# Fitting a minibinder to a DUF4296 domain

The binder covers a broad, mostly helical surface of a DUF4296 domain-containing protein from a Saprospirales bacterium, where hydrophobic patches lie among charged side chains. It has 93 residues and reaches this surface with three helices and their loops. All structures and outcomes here come from computer prediction, so real binding may differ.

Target sequence: MSRFILFTIILILSSCNQDKTMDIDMSDEDVVAILQDVHLANSILLKYRIYERDSVSQILRSQIAEIHNISVEGIDYVMEQIQLSPAKYLALEKKTVENLKSMKDSLKLSLVVKAER

Starting binder: QPLFAGGFLEVVAEMLKKDKSPFSKEEVARYIAAQAAANGEDSPDYFYPVKKDGPDDPPDVVAARKEIREVKREILAIIVVEIANILRELVAQ

Structure prediction before any mutation:
């Protein structure tokens, strides 16, 4: 007698899925790779005067897009889409931290090896 | 033989060859503080900043955005203080 009630409860719980904000045909790994390069670009822009940053930023966005085989509008779309789910965005940024720390360690090792030779 | 596997990291390395000014920890800290004070923002992102909170945003959304801004500041420090300086030394031959 309670099978309909249990079945209805399961369906209701399934329909409460809140994760429908990212409509990107890319893996999380691919998104993190783009995000990592966006961060590198954003950081290097600090070397430029404020009035130079718009033009340099456009060059850097074009180069990121080329490297990732996507349009500049595609980069913009990815960056807009992750904002729709702050929890997912945070998870992607934390993974980016992990990748950048790994890159730092690899670069430190390369520097030590170069100095010893 | 390539020292950098990341593609875009080579772009950054080439830009650092043209600019011999290193990032010091003190310069970065002053710059971050000045940008935050001037813009009223927690993050010095030039583009793609975190969306600002609205008055009706749920508390978990607000908390997540705050944490994203904190992580972005950590990312900036890793790149500007550590990665960029290492890259500059690697390409300075």
């Amino acid at each position: 007698m309670s099978r309909f009630i249990l079945f209805t409860i399961i369906l209701i719980l399934s329909s409460c899925n809140q994760d429908k904000t990212m409509d990107i045909d890319m893996s999380d790994e691919d998104v993190v790779a783009i995000l990592q390069d966006v961060h590198l670009a954003n950081s290097i822009l600090l070397k430029y005067r404020i009035y130079e940053r718009d033009s340099v930023s456009q060059i850097l966005r074009s180069q990121i897009a080329e490297i990732h085989n996507i349009s500049v509008e595609g980069i913009d779309y990815v960056m807009e889409q992750i904002q729709l789910s702050p929890a997912k965005y945070l998870a992607l940024e934390k993974k980016t931290v992990e990748n950048l720390k790994s890159m730092k360690d690899s670069l430190k090792l390369s520097l030590v090896v170069k100095a010893e030779r | 033989q390539p020292l950098f596997a990341g593609g875009f990291l080579e772009v950054v390395a080439e830009m650092l060859k043209k600019d011999k000014s290193p990032f010091s920890k003190e310069e970065v800290a002053r710059y971050i503080a000045a940008q935050a004070a001037a813009n009223g923002e927690d993050s010095p992102d030039y583009f793609y900043p975190v969306k600002k909170d609205g008055p009706d945003d749920p508390p978990d959304v607000v908390a997540a955005r705050k944490e994203i801004r904190e992580v972005k500041r950590e990312i900036l420090a890793i790149i500007v203080v550590e990665i960029a300086n290492i890259l500059r030394e690697l390409v300075a031959q």

Each mutant carries changes to the binder and is compared with the template, the best design up to that point. The starting binder is the first template.

## 1. Tyr31→Asp + Ile68→Val

This mutant ranks about level with the template, which stays. Asp31 trades the tyrosine's packing on target Leu46 for a salt bridge with target Arg53. The shorter Val68 still touches the target's Tyr89 and Leu90 but no longer reaches Pro86. Gains and losses may cancel.

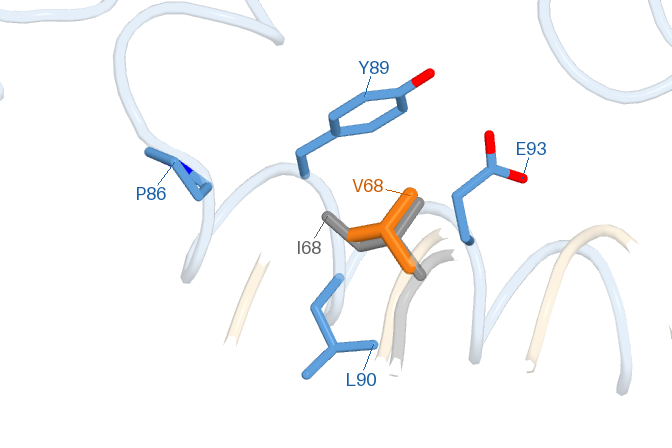
Ile68→Val beside target Pro86, Tyr89, Leu90 and Glu93, with the old side chain gray, the new one orange and target residues blue. Throughout, dashed lines are the polar contacts of just the one model drawn; the description keeps to bonds found in a majority of the models.

## 2. Phe8→Ile + Ile83→Arg

The pair is predicted to destabilize the complex and is dropped. In the first helix, Phe8 lies against the target's Asp37, Leu40, Ala41, Leu60, Ile64 and Ile67; isoleucine keeps only Leu40. In the third, Ile83 packs on target Leu100, Met103 and Lys104, whereas arginine finds no stable partner. Either loss of hydrophobic packing could be responsible.

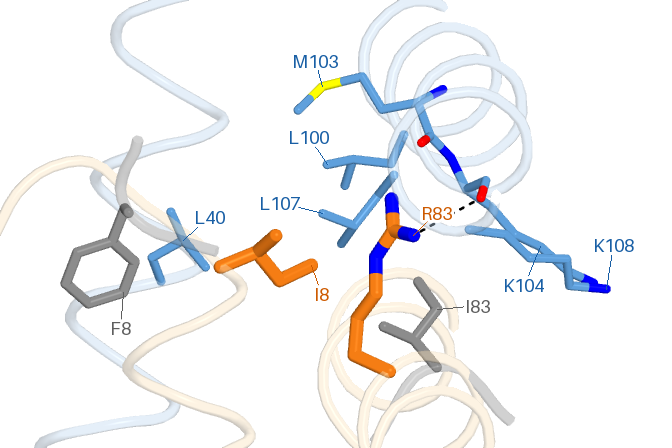
Phe8→Ile + Ile83→Arg near target Leu40, Leu100, Met103 and Lys104, with the old binder overlaid on the new pose.

## 3. Gly6→Lys + Pro44→Lys

The ranking hardly moves, and the template is kept. Neither loop position holds a lasting contact with the target, before or after. Binder Phe8 loses some packing while binder Leu3 and Phe4 gain some, perhaps in compensation.

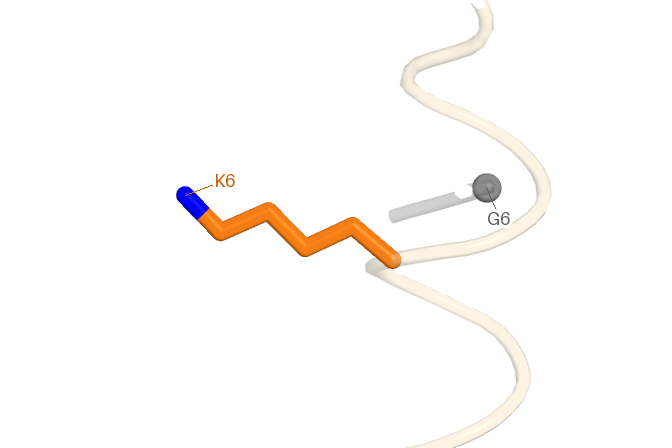
Gly6→Lys, with the old binder overlaid on the new pose and no target residue near enough to draw.

## 4. Tyr31→Arg + Phe47→Leu

Together these changes are predicted to stabilize the complex, and the mutant becomes the template. Arg31, in the second helix, still packs on target Leu46 and adds a hydrogen bond to its backbone, despite the like charge of target Arg53 nearby. In the loop, Leu47 keeps the target's Leu45 and Ser57, lets go of Arg61 and gains a backbone hydrogen bond to Asn42. Binder Gln35 also bonds to target Arg53. The added polar contacts may explain the gain, but neither change can be credited alone.

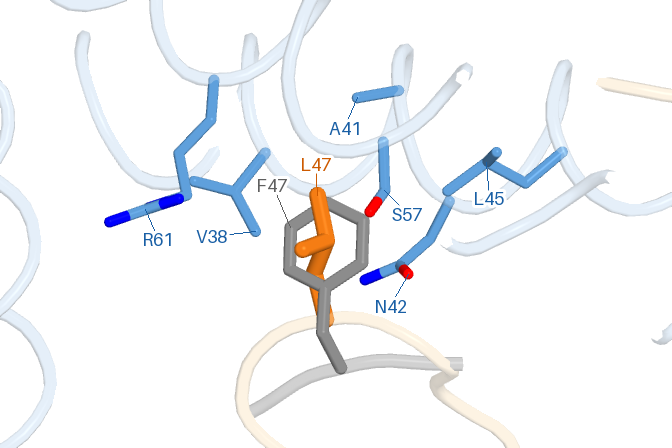
Phe47→Leu among target Asn42, Leu45, Ser57 and Arg61.

## 5. Phe8→Trp + Asp19→Leu

This mutant ranks worse and is set aside. Tryptophan leaves the target's Leu60, Ile64 and Ile67 and settles against Gln36, Leu40, Leu100 and Met103, suggesting that the larger ring does not fit the original site. Leu19 still touches target Lys47 but cannot form the aspartate's salt bridge.

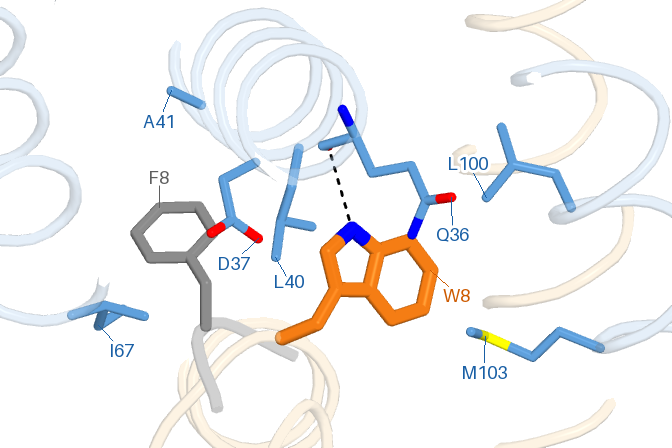
Phe8→Trp with target Gln36, Leu40, Ile67, Leu100 and Met103.

## 6. Val12→Ile + Ile75→Gln

No clear difference emerges in the ranking, so the template stands. Where Val12 only grazes target Leu40, isoleucine packs on both Leu40 and Ile44. Gln75 retains target Val97 but gives up His39 and Leu100. Better packing in one helix may offset poorer packing in the other.

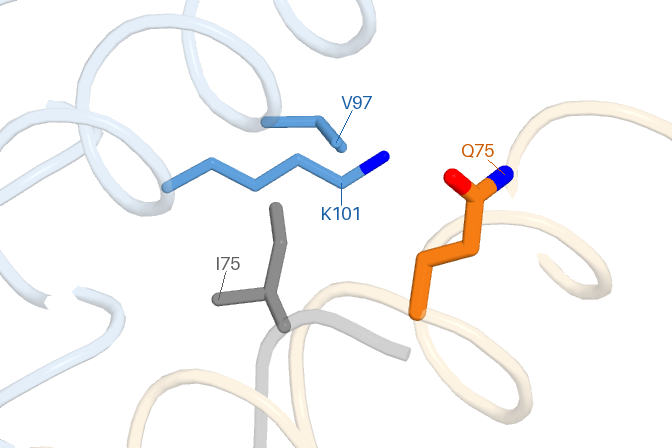
Ile75→Gln near target Val97 and Lys101, with the old binder overlaid on the new pose.

## 7. Phe8→Ala + Arg31→Ile

These changes are predicted to destabilize the complex and are not kept. Alanine's methyl group just brushes target Leu40, leaving the rest of the ring's contacts unmade. Ile31 packs on target Leu46 but has no side-chain donor for its backbone, and the bond from binder Gln35 to target Arg53 also disappears.

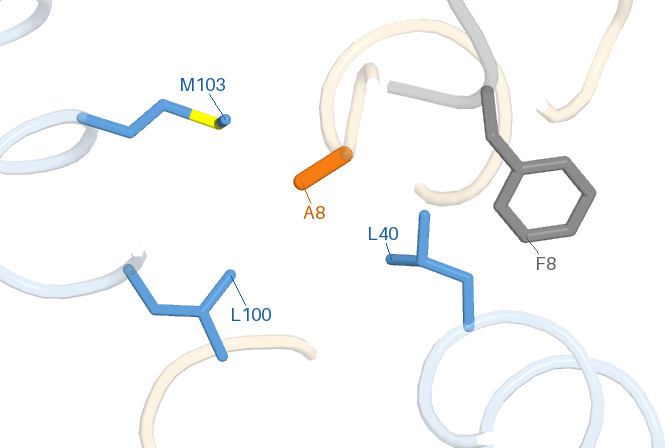
Phe8→Ala near target Leu40, Leu100 and Met103, with the old binder overlaid on the new pose.

## 8. Val12→Ala + Arg65→Gln

The mutant ranks worse, leaving the template in place. The changed residues offer little explanation: Ala12 packs on target Leu40, and Gln65 rests on target Pro86 as arginine did. Elsewhere, binder Lys72 loses its packing on target Tyr89, and binder Leu90 on target Leu107, so the cost may be indirect.

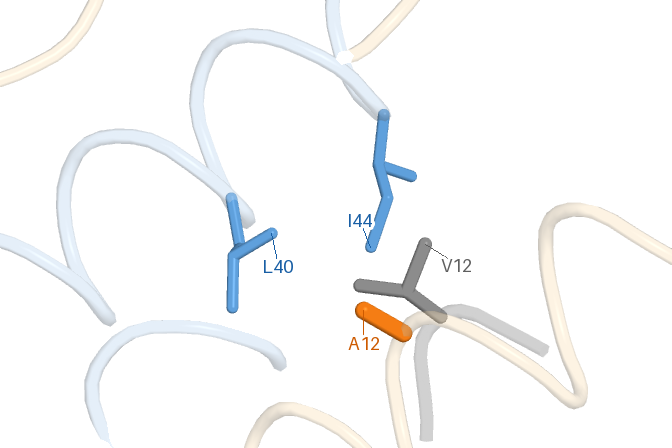
Val12→Ala beside target Leu40 and Ile44.

## 9. Arg31→Leu + Arg88→Glu

A less stable complex is predicted, and the pair is discarded. Glu88 turns a like-charge encounter with target Lys47 into a salt bridge, but binder Asp19 loses its own bridge to that lysine. Leu31 scarcely reaches target Leu46 and cannot bond to its backbone as arginine did. The new ion pair may simply replace the old one, leaving that loss uncompensated.

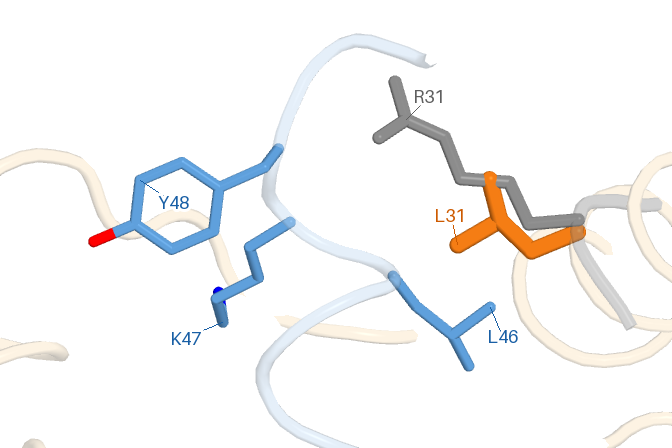
Arg31→Leu beside target Leu46, Lys47 and Tyr48.

## 10. Ile78→Glu + Asn85→Leu

This mutant ranks better and takes over as the template. Glu78 gives up the isoleucine's packing on target Lys101 and only skims Lys104, while position 85 has no persistent target contact in either form. Direct contacts therefore do not explain the gain. A negative charge near these lysines may help, as may leucine's greater preference for a helix.

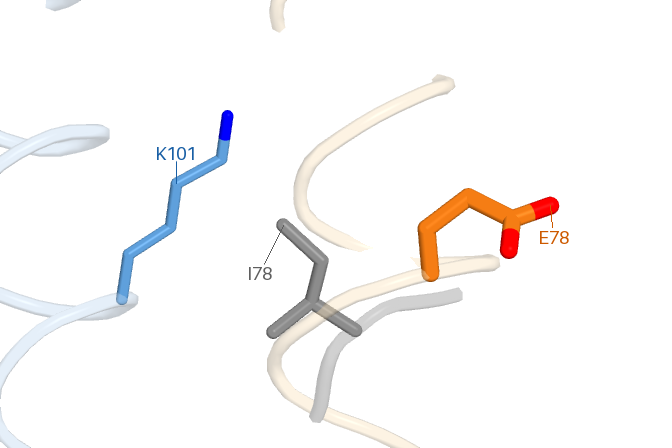
Ile78→Glu next to target Lys101.

## 11. Tyr48→Leu + Leu90→Asn

The prediction is a destabilized complex, so neither change is carried forward. Binder Tyr48 packs on the target's Val38, Ile75, Asp76 and Met79 and hydrogen-bonds to Arg61 and Asp76. Leucine shifts to target Met79, Gln83 and Tyr89 and makes neither bond. Asn90 keeps target Leu111 and a hydrogen bond to Lys114, but loses Ser110. Losing the tyrosine's mix of ring packing and polar bonding is a plausible cause.

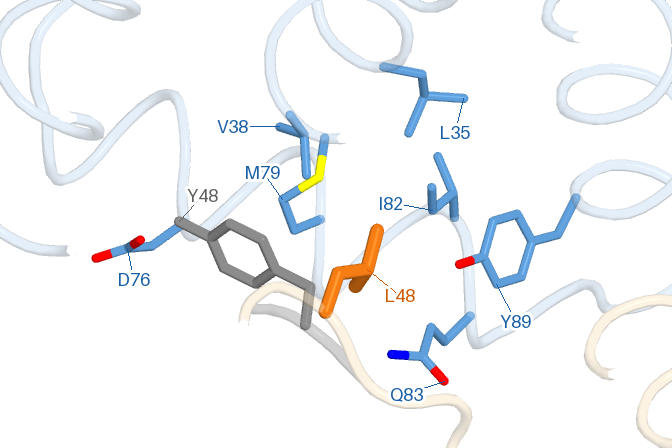
Tyr48→Leu among target Val38, Asp76, Met79, Gln83 and Tyr89.

## 12. Phe8→Val + Leu16→Tyr

The pair ranks worse and is dropped. Val8 holds the target's Asp37, Leu40 and Ile64, with a backbone hydrogen bond to Asp37, but misses Ala41, Leu60, Gln63 and Ile67. Tyr16 loses the leucine's packing on target Ile44 and hardly meets Lys47. With binder Met15 also leaving target Tyr48 and Leu60, the first helix appears less well seated.

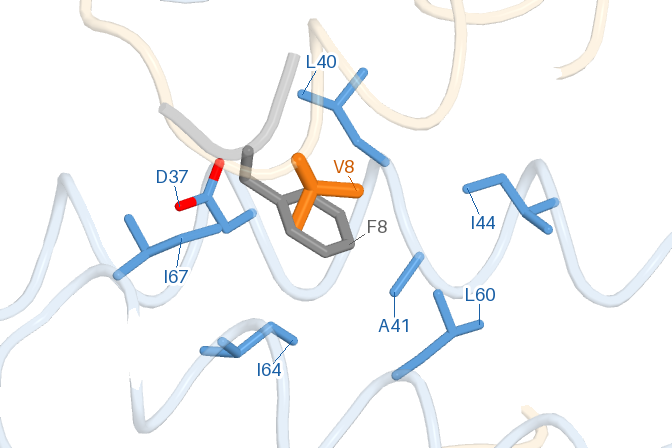
Phe8→Val among target Asp37, Leu40, Leu60, Ile64 and Ile67.

## 13. Val80→Glu + Glu82→Trp

This mutant is predicted to destabilize the complex severely, and the template stays. Val80 nestles against the target's His39, Leu40, Ser43 and Leu100; glutamate retains only a glancing contact with Ser43. Trp82 packs on target Leu100, Met103 and Lys104 and bonds to the Leu100 backbone, but forfeits the salt bridge with Lys104. A charge at a partly hydrophobic site and a bulky ring nearby could both disturb the fit.

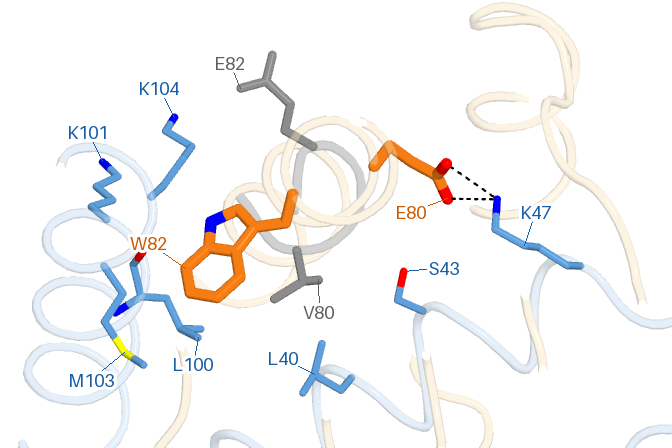
Val80→Glu + Glu82→Trp facing target Leu40, Ser43, Leu100, Met103 and Lys104.

## 14. Phe8→Arg + Leu47→Phe

The mutant ranks far worse and is rejected. Arg8 forms a salt bridge with target Asp37 but abandons the ring's hydrophobic partners. Phe47 keeps the leucine's contacts and adds target Val38, Ala41 and Ile64. Since that loop residue gains packing, the charge at position 8 is the likelier cause, though it is not tested alone.

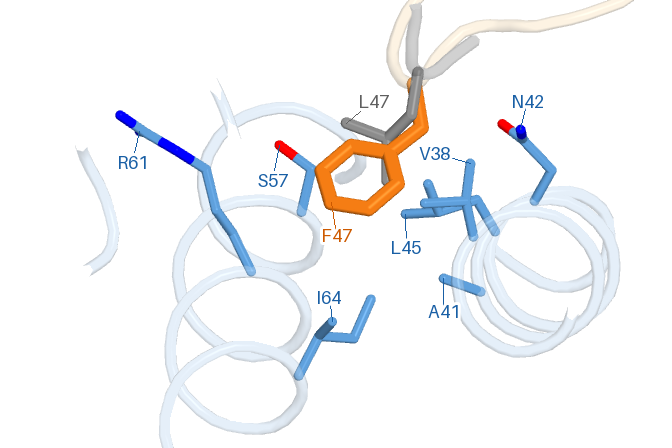
Leu47→Phe among target Val38, Ala41, Leu45, Ser57, Arg61 and Ile64.

## 15. Arg31→Tyr + Leu47→Ala

These changes are predicted to destabilize the complex and are left behind. Tyr31 packs on the target's Leu46 and Arg53 but lacks the arginine's hydrogen bonds to the backbone of Leu46 and Lys47. Ala47 seems too short to reach target Leu45, Ser57 and Arg61, and loses the backbone bond to Asn42 as well.

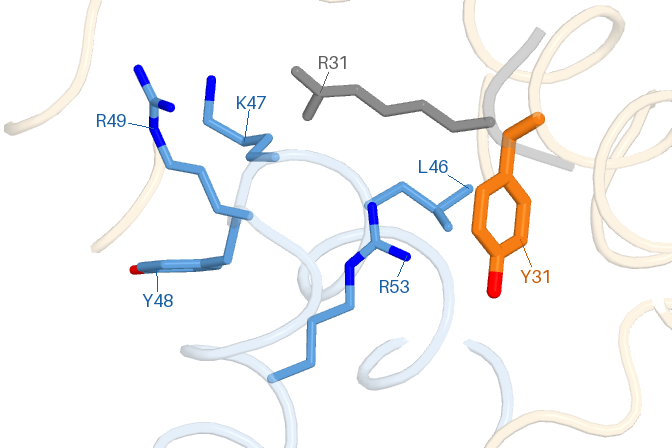
Arg31→Tyr beside target Leu46, Lys47 and Arg53.

## 16. Glu67→Lys + Ile83→Phe

The ranking falls sharply, so the template remains. Reversing the charge at position 67 breaks a salt bridge with target Lys94, and the new lysine moves from target Leu90 to Pro86. Phe83 keeps the target's Leu40, Met103, Lys104 and Leu107 and adds Leu100, yet binder Val80 loses target His39 and Leu40. The ring may crowd its neighbor, and the charge reversal may add to the cost.

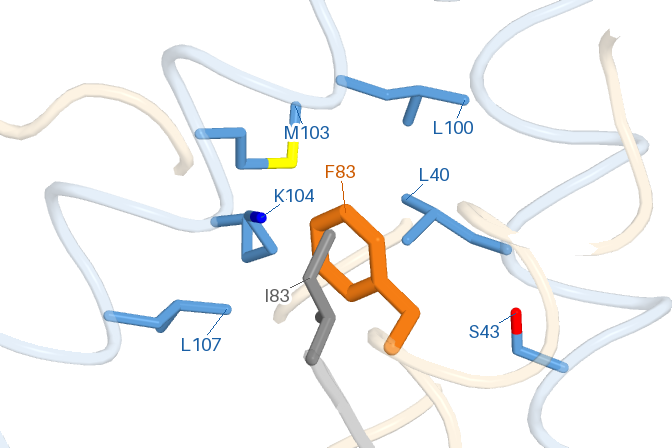
Ile83→Phe among target Leu40, Leu100, Met103, Lys104 and Leu107.

## 17. Lys51→Met + Arg65→Lys

Predicted stability is essentially unchanged, and the template is retained. Met51 packs on target Gln83, replacing backbone hydrogen bonds from binder Lys51 and Pro49. Lys65 lies on target Pro86 just as arginine did, a conservative exchange.

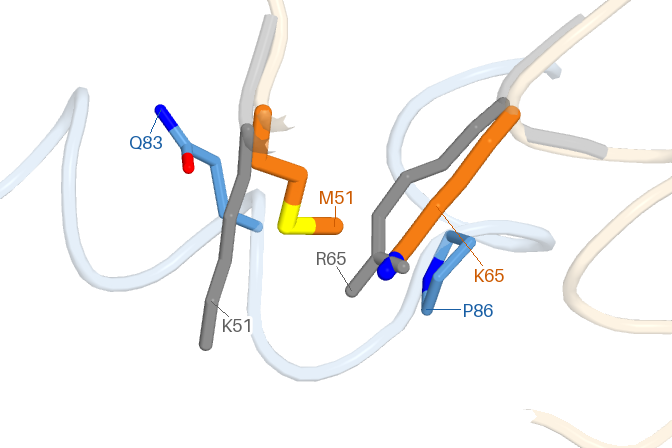
Lys51→Met + Arg65→Lys beside target Gln83 and Pro86.

## 18. Leu9→Val + Val80→Ser

This mutant ranks about the same and is not adopted. Val9 keeps target Met103 but loses Leu40 and Leu107. Ser80 exchanges the valine's packing for a backbone hydrogen bond to target Ser43, which binder Val81 now touches too. Position 80 thus seems able to take a small polar residue.

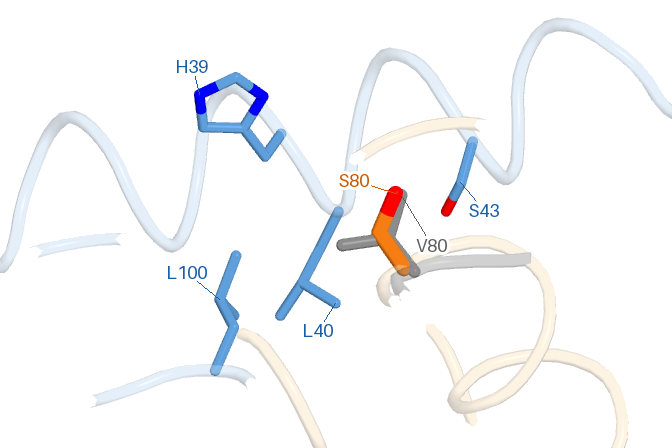
Val80→Ser facing target His39, Leu40, Ser43 and Leu100.

## What the target wants from a binder

The best design is mutant 10, carrying Tyr31→Arg + Phe47→Leu + Ile78→Glu + Asn85→Leu. It ranks far better than the starting binder, and its interface is predicted with confidence.

Final binder: QPLFAGGFLEVVAEMLKKDKSPFSKEEVARRIAAQAAANGEDSPDYLYPVKKDGPDDPPDVVAARKEIREVKREILAEIVVEIALILRELVAQ

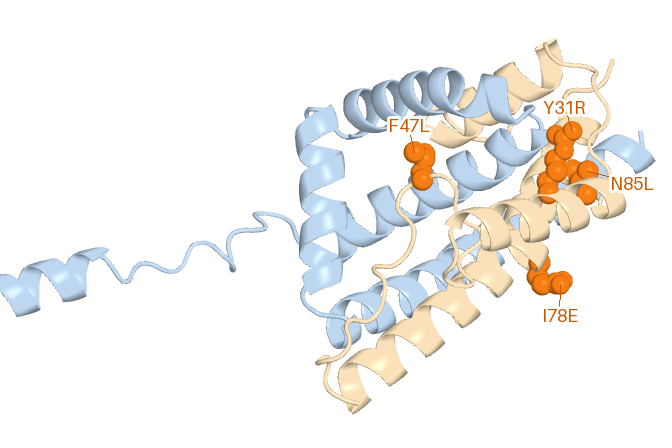
The final complex, with the target pale blue, the binder pale orange and the side chains that differ from the start as orange spheres.

Because changes come in pairs, preferences at single positions are inferences. The predictions favor phenylalanine at binder position 8, spanning target Leu40, Leu60, Ile64 and Ile67; every mutant replacing it, whether with a smaller, larger or charged residue, ranks worse. In the binder's central loop they favor leucine at 47, against target Leu45, and tyrosine at 48, bonded to target Arg61 and Asp76. Arginine suits position 31, probably because it can both pack and bond to the target backbone at Leu46.

Along the binder's third helix, the predictions favor a small uncharged residue at 80 and isoleucine at 83, facing the patch around target Leu40 and Met103. They also favor glutamates at 67, 78 and 82, near target Lys94, Lys101 and Lys104, with Leu85 accompanying Glu78. Binder positions 6, 44 and 51 appear tolerant.

The things to avoid are charges at binder positions 8, 80 and 83, bulky rings at 82 and 83, and a positive charge facing target Lys94. In these models, a new salt bridge or extra packing at one residue is no assurance of a better complex when established contacts are lost around it.